Side-chain requirements of a minibinder against a fatty acid kinase subunit A-like domain

The target is a Bacillota protein containing a fatty acid kinase subunit A-like middle domain, and the sequence used may represent only one domain. Its site is a face of β-strands, partly hydrophobic and partly polar, bordered by loops and helices. An 87-residue minibinder covers it mainly with helices 1 and 3.

Target sequence: MHDFKPGEKIEFKFDCQMLIARTDTDLDEDEIFDYISDNLEGDSLLAVGDEDLIKIHFHSNKPWEVLEYAASLGDIHDIVVENMQRQADGLQG

Starting binder: GNNAGSANLSRAEVEEVVDRIFRGVMRILKEMIRDGVADNLAELDRRMAAHWDEIQKIGGDHPYVQLVFREVHQFVVDFVELRRARR

The predicted pose of the binder on its target:
Amino acid sequence: MHDFKPGEKIEFKFDCQMLIARTDTDLDEDEIFDYISDNLEGDSLLAVGDEDLIKIHFHSNKPWEVLEYAASLGDIHDIVVENMQRQADGLQG
Amino acid sequence: GNNAGSANLSRAEVEEVVDRIFRGVMRILKEMIRDGVADNLAELDRRMAAHWDEIQKIGGDHPYVQLVFREVHQFVVDFVELRRARR
Repeated sequence: MHDFKPGEKIEFKFDCQMLIARTDTDLDEDEIFDYISDNLEGDSLLAVGDEDLIKIHFHSNKPWEVLEYAASLGDIHDIVVENMQRQADGLQG
Repeated sequence: GNNAGSANLSRAEVEEVVDRIFRGVMRILKEMIRDGVADNLAELDRRMAAHWDEIQKIGGDHPYVQLVFREVHQFVVDFVELRRARR
């Protein structure tokens, strides 16, 4: 992990958050956590919810990857991607 | 520098503080869901405030810690608001 000083490089600069609403197949919180942890580059992973609705938090440099995965599982919404490096520098992310 | 609990944290210390933020938030949300209070903003506020108090002791002045806690706080507020709307 890199040094977290203001104005310095944050290793995984995008804060990615989204909801996954169930469509056909029950959502599996542990399976989702394990897939992202094992297959996508990032850190700071949260996956919480139930078989009908799961909320994801993930720091990544490739937001499209976690969004694509989440979209394969259900109907994604309330999508937020913010640039934490800009926020650490006093700018809008 | 020697400024305790501030921007002079080592890489490992910041990593530990961030890990504690996420572990604590996971615990808070899972407990609130289990206890049937995950739609209660006042309960969330109390648990998050207590969690922030603990985080402040070990890294609360560090700008990245403050940024991460703010983003995660908003994450859980949004989750609670959504559960309120689903009912």

All structures and outcomes described here are computational predictions, not measurements. Each mutant is made from, and compared with, the best binder so far, called the template.

1. Leu67Phe and Phe79Pro both alter helix 3, where Leu67 has no steady target contact and Phe79 rests against target Gly49 and Lys55. The mutant is predicted to bind less strongly. Phe67 reaches target Phe4 and Met84, while Pro79 keeps only Lys55. Losing a ring and placing proline within a helix probably outweigh the added packing.

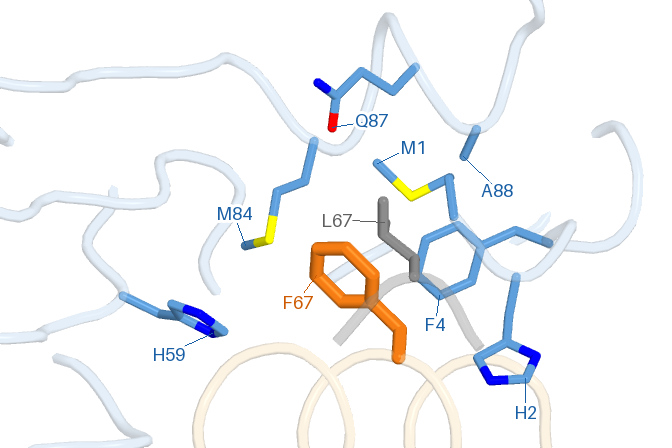
Leu67Phe near target Phe4 and Met84, with the old side chain gray, the new one orange and target residues blue. These views use one predicted model apiece and draw its polar contacts as dashes; some don't hold up in repeat predictions, and the text doesn't count them.

2. Leu9Glu changes a loop residue that grazes target Asp3, and Phe75Met replaces a helix 3 ring lying across target Gln17, Leu46, Val48, Lys55, Ile56 and His57. Predicted binding is about the same, and the template stays. The pose shifts, Glu9 makes no steady contact, and Met75 retains target Leu46, Lys55 and His57, suggesting that a long hydrophobic chain can stand in for the ring.

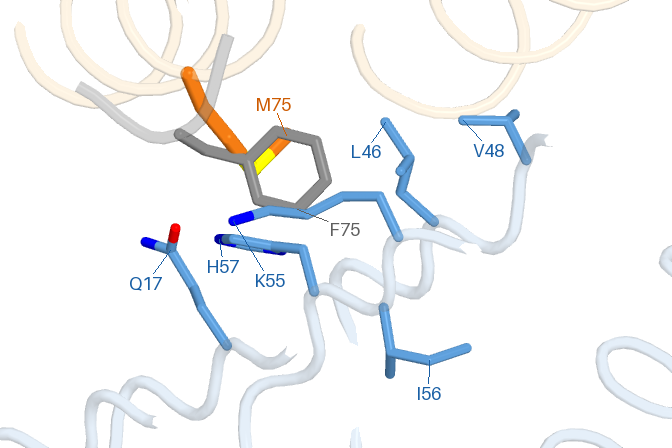
Phe75Met among target Leu46, Val48, Lys55 and His57.

3. His62Trp enlarges a loop residue touching target Phe4, and Arg86Met removes a helix 3 charge beside target Leu53. In the model, this mutant seems to bind less strongly than the template. It cannot be placed reliably, so contacts do not explain the loss.

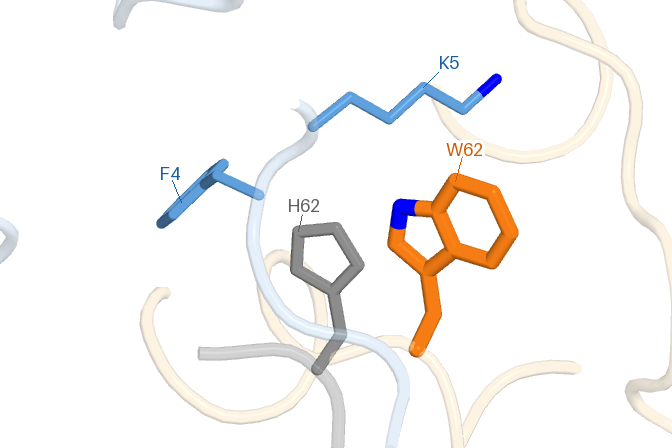
His62Trp beside target Phe4 and Lys5.

4. Asp61Lys reverses a loop charge with no steady target contact, and Val72Ser changes a helix 3 residue that brushes target Leu46 and His57. The prediction is for a much tighter binder, which becomes the template. Neither new residue makes steady contact, but binder Tyr64 gains a hydrogen bond to target Asp43 and packing against His59. The benefit may therefore be indirect, and cannot be assigned to either mutation.

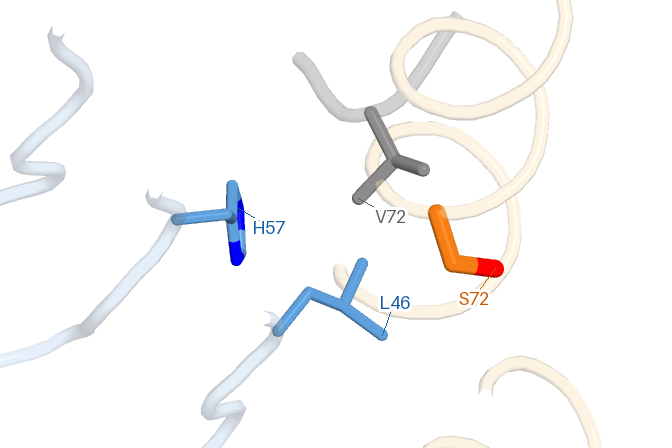
Val72Ser beside target Leu46 and His57.

5. Leu29Val shortens a helix 1 contact with target Val48, and Leu67Gln makes polar a residue now touching target His2. The pair seems inconsequential for predicted binding and is not kept. Val29 still meets target Val48, whereas Gln67 has no steady partner, suggesting that the contact at position 67 is dispensable.

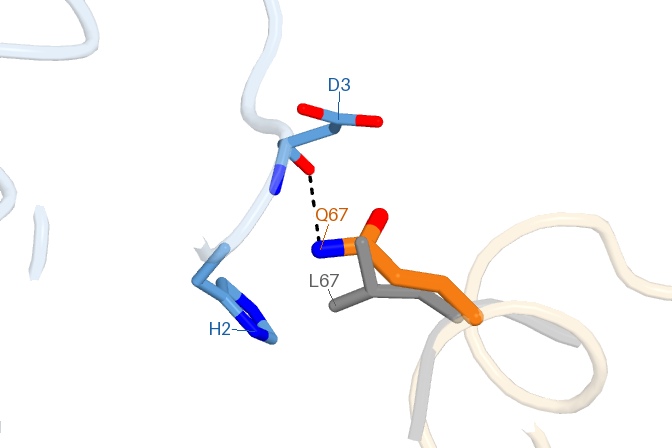
Leu67Gln near target His2 and Asp3, with the old binder laid onto the new pose.

6. Glu15Asp shortens a helix 1 acid close to target Glu11, and Leu82Met alters a helix 3 contact with target Leu19 and Leu53. The computed outcome is a large loss. Met82 keeps both partners, but Asp15 lies near both target Glu11 and Asp43, and binder Tyr64 loses its Asp43 bond and His59 packing. Repulsion between acids may unsettle this region.

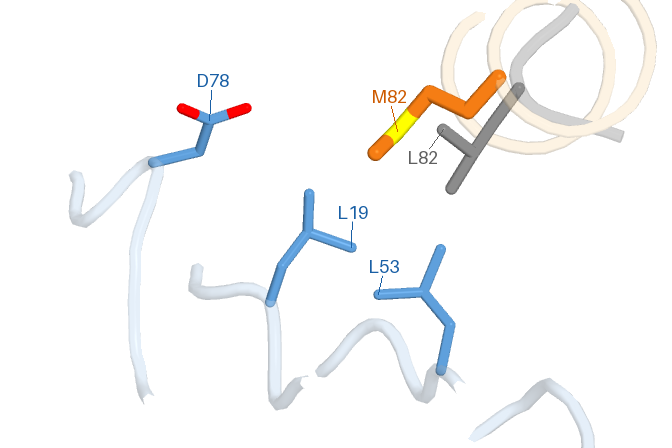
Leu82Met beside target Leu19 and Leu53.

7. Met26Val shortens a helix 1 residue spanning target Phe33, Leu46, Ala47 and Val48, while Phe79Gln replaces the ring over target Val48 and Gly49. The mutant is expected to bind far less strongly. No reliable pose emerges, though reducing two hydrophobic contacts around the same strand is a plausible cause.

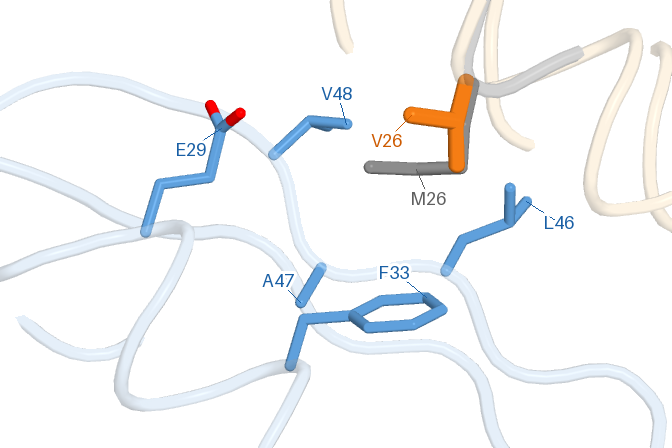
Met26Val laid onto the template's pose, near target Phe33, Leu46 and Val48.

8. Glu71Leu replaces a helix 3 acid that hydrogen-bonds to target His57 and His59 near Asp15, and Asp78Pro changes a residue skimming target Lys55. Modelled binding is far weaker, with no dependable pose. Leucine cannot form those bonds, and proline, lacking a backbone amide hydrogen, may disrupt the helix. Either could contribute.

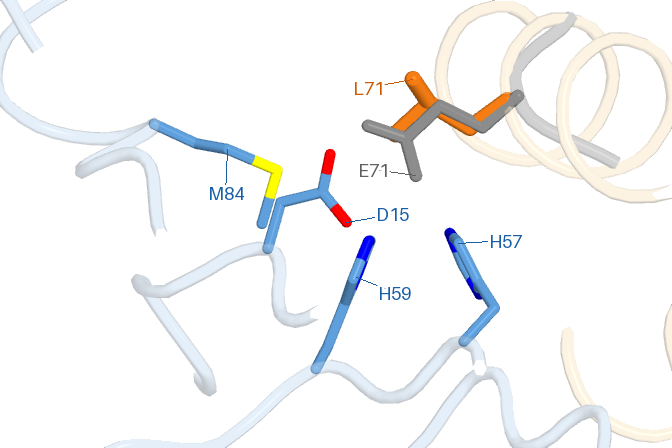
Glu71Leu laid onto the template's pose, near target Asp15, His57 and His59.

9. Pro63Thr alters the beginning of helix 3, against target Phe4, and Phe75Tyr adds a hydroxyl to the ring covering the target's strands. The mutant seems, by prediction, to bind about as strongly as the template, which is retained. Thr63 touches target Asp3 and Phe4, and Tyr75 hydrogen-bonds to the backbone of target Val48 and Lys55. Those bonds may only repay the cost of taking the hydroxyl out of water.

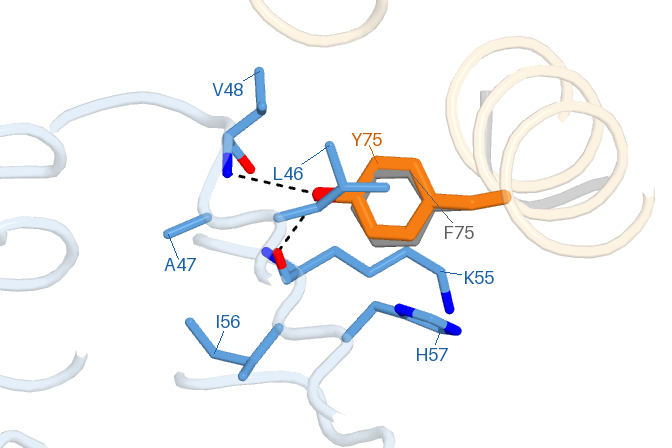
Phe75Tyr among target Leu46, Val48, Lys55 and His57.

10. Phe22Tyr extends a helix 1 ring against target Ser44, Leu46 and His57, and Arg86His replaces a residue that touches target Leu53 and forms a salt bridge with Asp50. The prediction is for a much looser binder, whose placement is uncertain. Crowding at position 22 or loss of the salt bridge could be responsible.

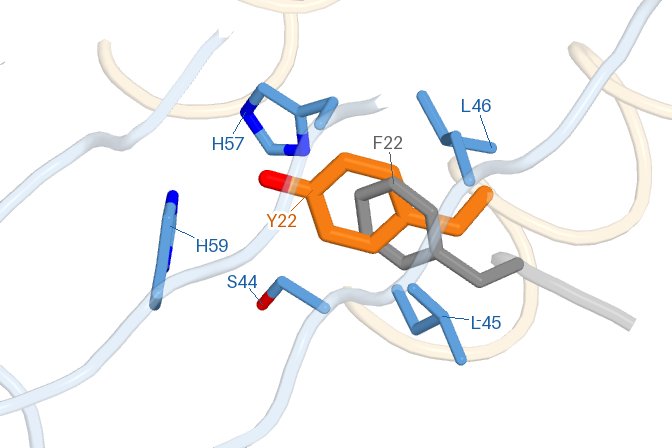
Phe22Tyr near target Ser44, Leu46 and His57.

11. Phe22Trp enlarges the same ring, and Leu29Gly removes the side chain touching target Val48. Together they seem highly unfavorable to predicted binding. Trp22 keeps the old partners and adds a hydrogen bond to target Ser44, while Gly29 loses contact. Lost packing and glycine's poor helix propensity are plausible causes, as is tryptophan's bulk.

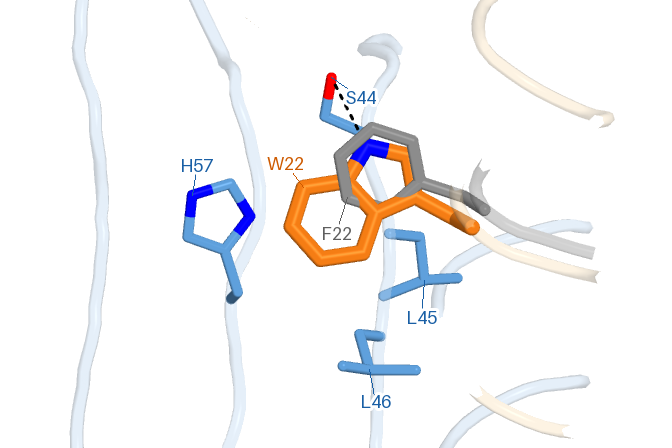
Phe22Trp near target Ser44, Leu46 and His57.

12. Glu71His replaces the acid bonded to target His57 and His59, and Phe75Gln replaces the ring over target Leu46 and Val48. Against the template, the computed outcome is a large loss. His71 keeps both bonds and Gln75 hydrogen-bonds to target Lys55, but position 75 leaves Leu46, Val48 and Ile56. The pose shifts, and binder Tyr64 loses target Ile10 and His59. A polar amide probably suits this hydrophobic patch poorly.

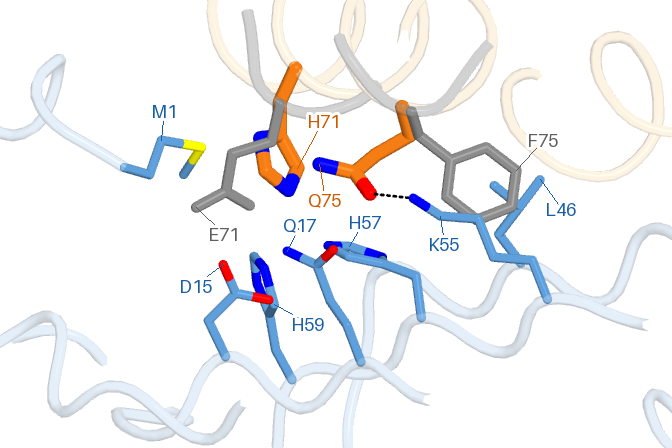
Phe75Gln and Glu71His among target Leu46, Lys55, His57 and His59.

13. Glu16Arg reverses a helix 1 charge with no steady target contact, and Phe22Thr removes the ring against target Ser44, Leu46 and His57. The mutant is predicted to bind more strongly and becomes the template. Arg16 has no steady partner, Thr22 meets target Ser44, Leu45 and Leu46, and binder Val18 and Val68 now reach Ser44 too. A smaller residue may let both helices settle against this loop, although the charge change could also help.

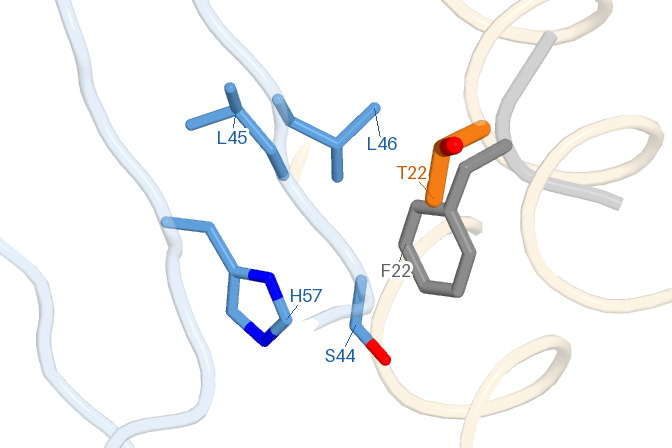
Phe22Thr near target Ser44, Leu45, Leu46 and His57.

14. Arg23Pro changes a helix 1 residue resting on target Phe33, and Phe75Val shrinks the ring lying across the strands to a short branch. Predicted binding is weaker. Pro23 loses its contact, and Val75 no longer reaches target Val48 or Ile56. Helix distortion and reduced coverage are both possible reasons.

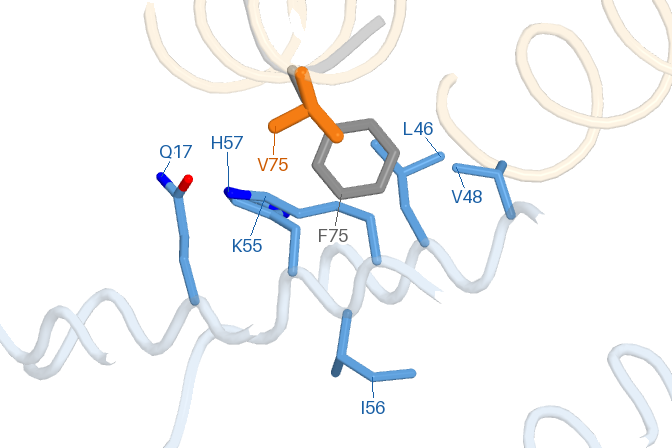
Phe75Val among target Leu46, Val48, Lys55 and His57.

15. Arg23Phe again changes the neighbor of target Phe33, while Ile33Thr alters a helix 1 residue grazing target Gly49. In the model, the mutant seems to bind about as strongly as the template, which stays. Phe23 keeps the contact, Thr33 has no steady partner, and binder Phe79 and Arg83 lose their interactions with target Asp50. Position 23 apparently does not need a charge.

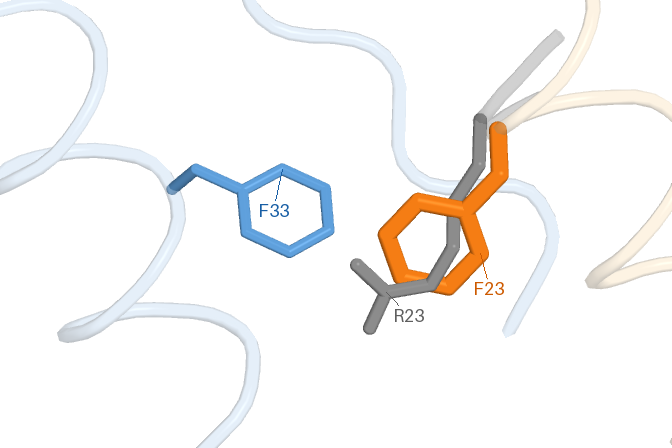
Arg23Phe beside target Phe33.

16. Asp53Glu lengthens a helix 2 acid with no steady target contact, and Glu71Asp shortens the one bonded to target His57 and His59. The prediction puts this mutant on par with the template, and it is not kept. Glu53 gains no contact, and Asp71 loses both bonds while staying near target Asp15. The bonds may be dispensable, or offset by a new salt bridge from binder Arg83 to target Glu51.

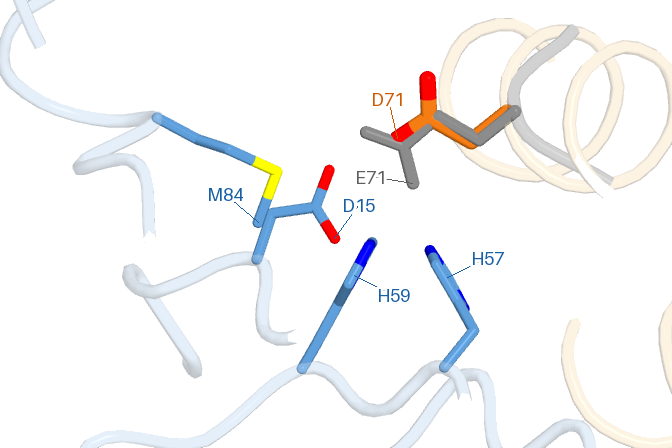
Glu71Asp near target Asp15, His57 and His59.

17. Arg70Val removes a salt bridge with target Asp3, and Ser72Pro changes a residue lightly touching target Leu46. The pair seems highly unfavorable to computed binding. No trustworthy pose is obtained, but a proline inside helix 3 and the lost charge pair are both plausible causes.

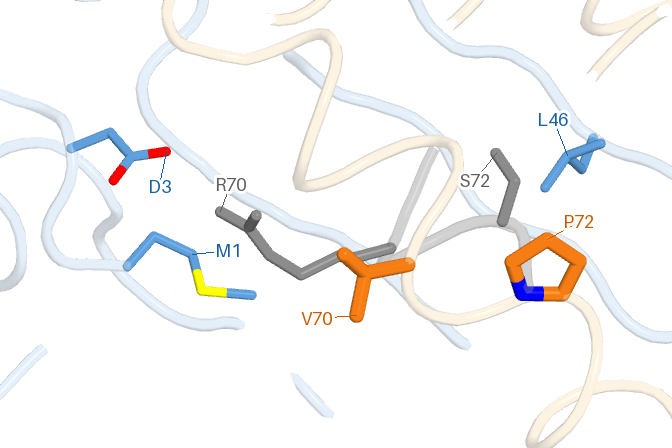
Arg70Val and Ser72Pro laid onto the template's pose, near target Met1, Asp3 and Leu46.

The best design is mutant 13, which carries Glu16Arg, Phe22Thr, Asp61Lys and Val72Ser and is predicted to bind far more strongly than the starting binder.

Final binder: GNNAGSANLSRAEVERVVDRITRGVMRILKEMIRDGVADNLAELDRRMAAHWDEIQKIGGKHPYVQLVFRESHQFVVDFVELRRARR

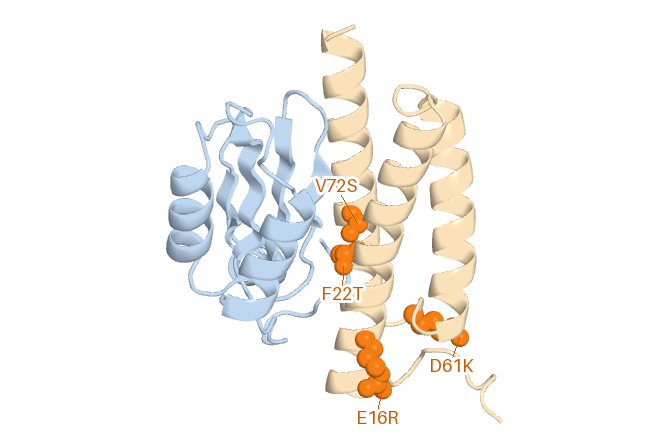
The final complex, with the target pale blue, the binder pale orange and side chains that differ from the start as orange spheres.

The predictions favor hydrophobic cover over target Leu46 and Val48, supplied by binder Val25, Met26, Leu29, Phe75 and Phe79. Position 75 suits a large, mostly nonpolar residue such as phenylalanine, tyrosine or methionine, and position 29 accepts leucine or valine. Beside the target's Ser44 loop, the best design has a small threonine at binder position 22, together with serine at 72. Around this core, binder Tyr64 hydrogen-bonds to target Asp43 and His59, position 71 accepts either acid, and binder Arg11, Lys30, Arg70, Arg83 and Arg86 pair with the target's acidic rim.

The predictions disfavor new prolines within helices 1 and 3, larger rings at 22, glycine at 29, glutamine at 75 or 79, and an acid brought close to target Asp43. Because every mutant carries two mutations, these preferences at single positions remain inferences.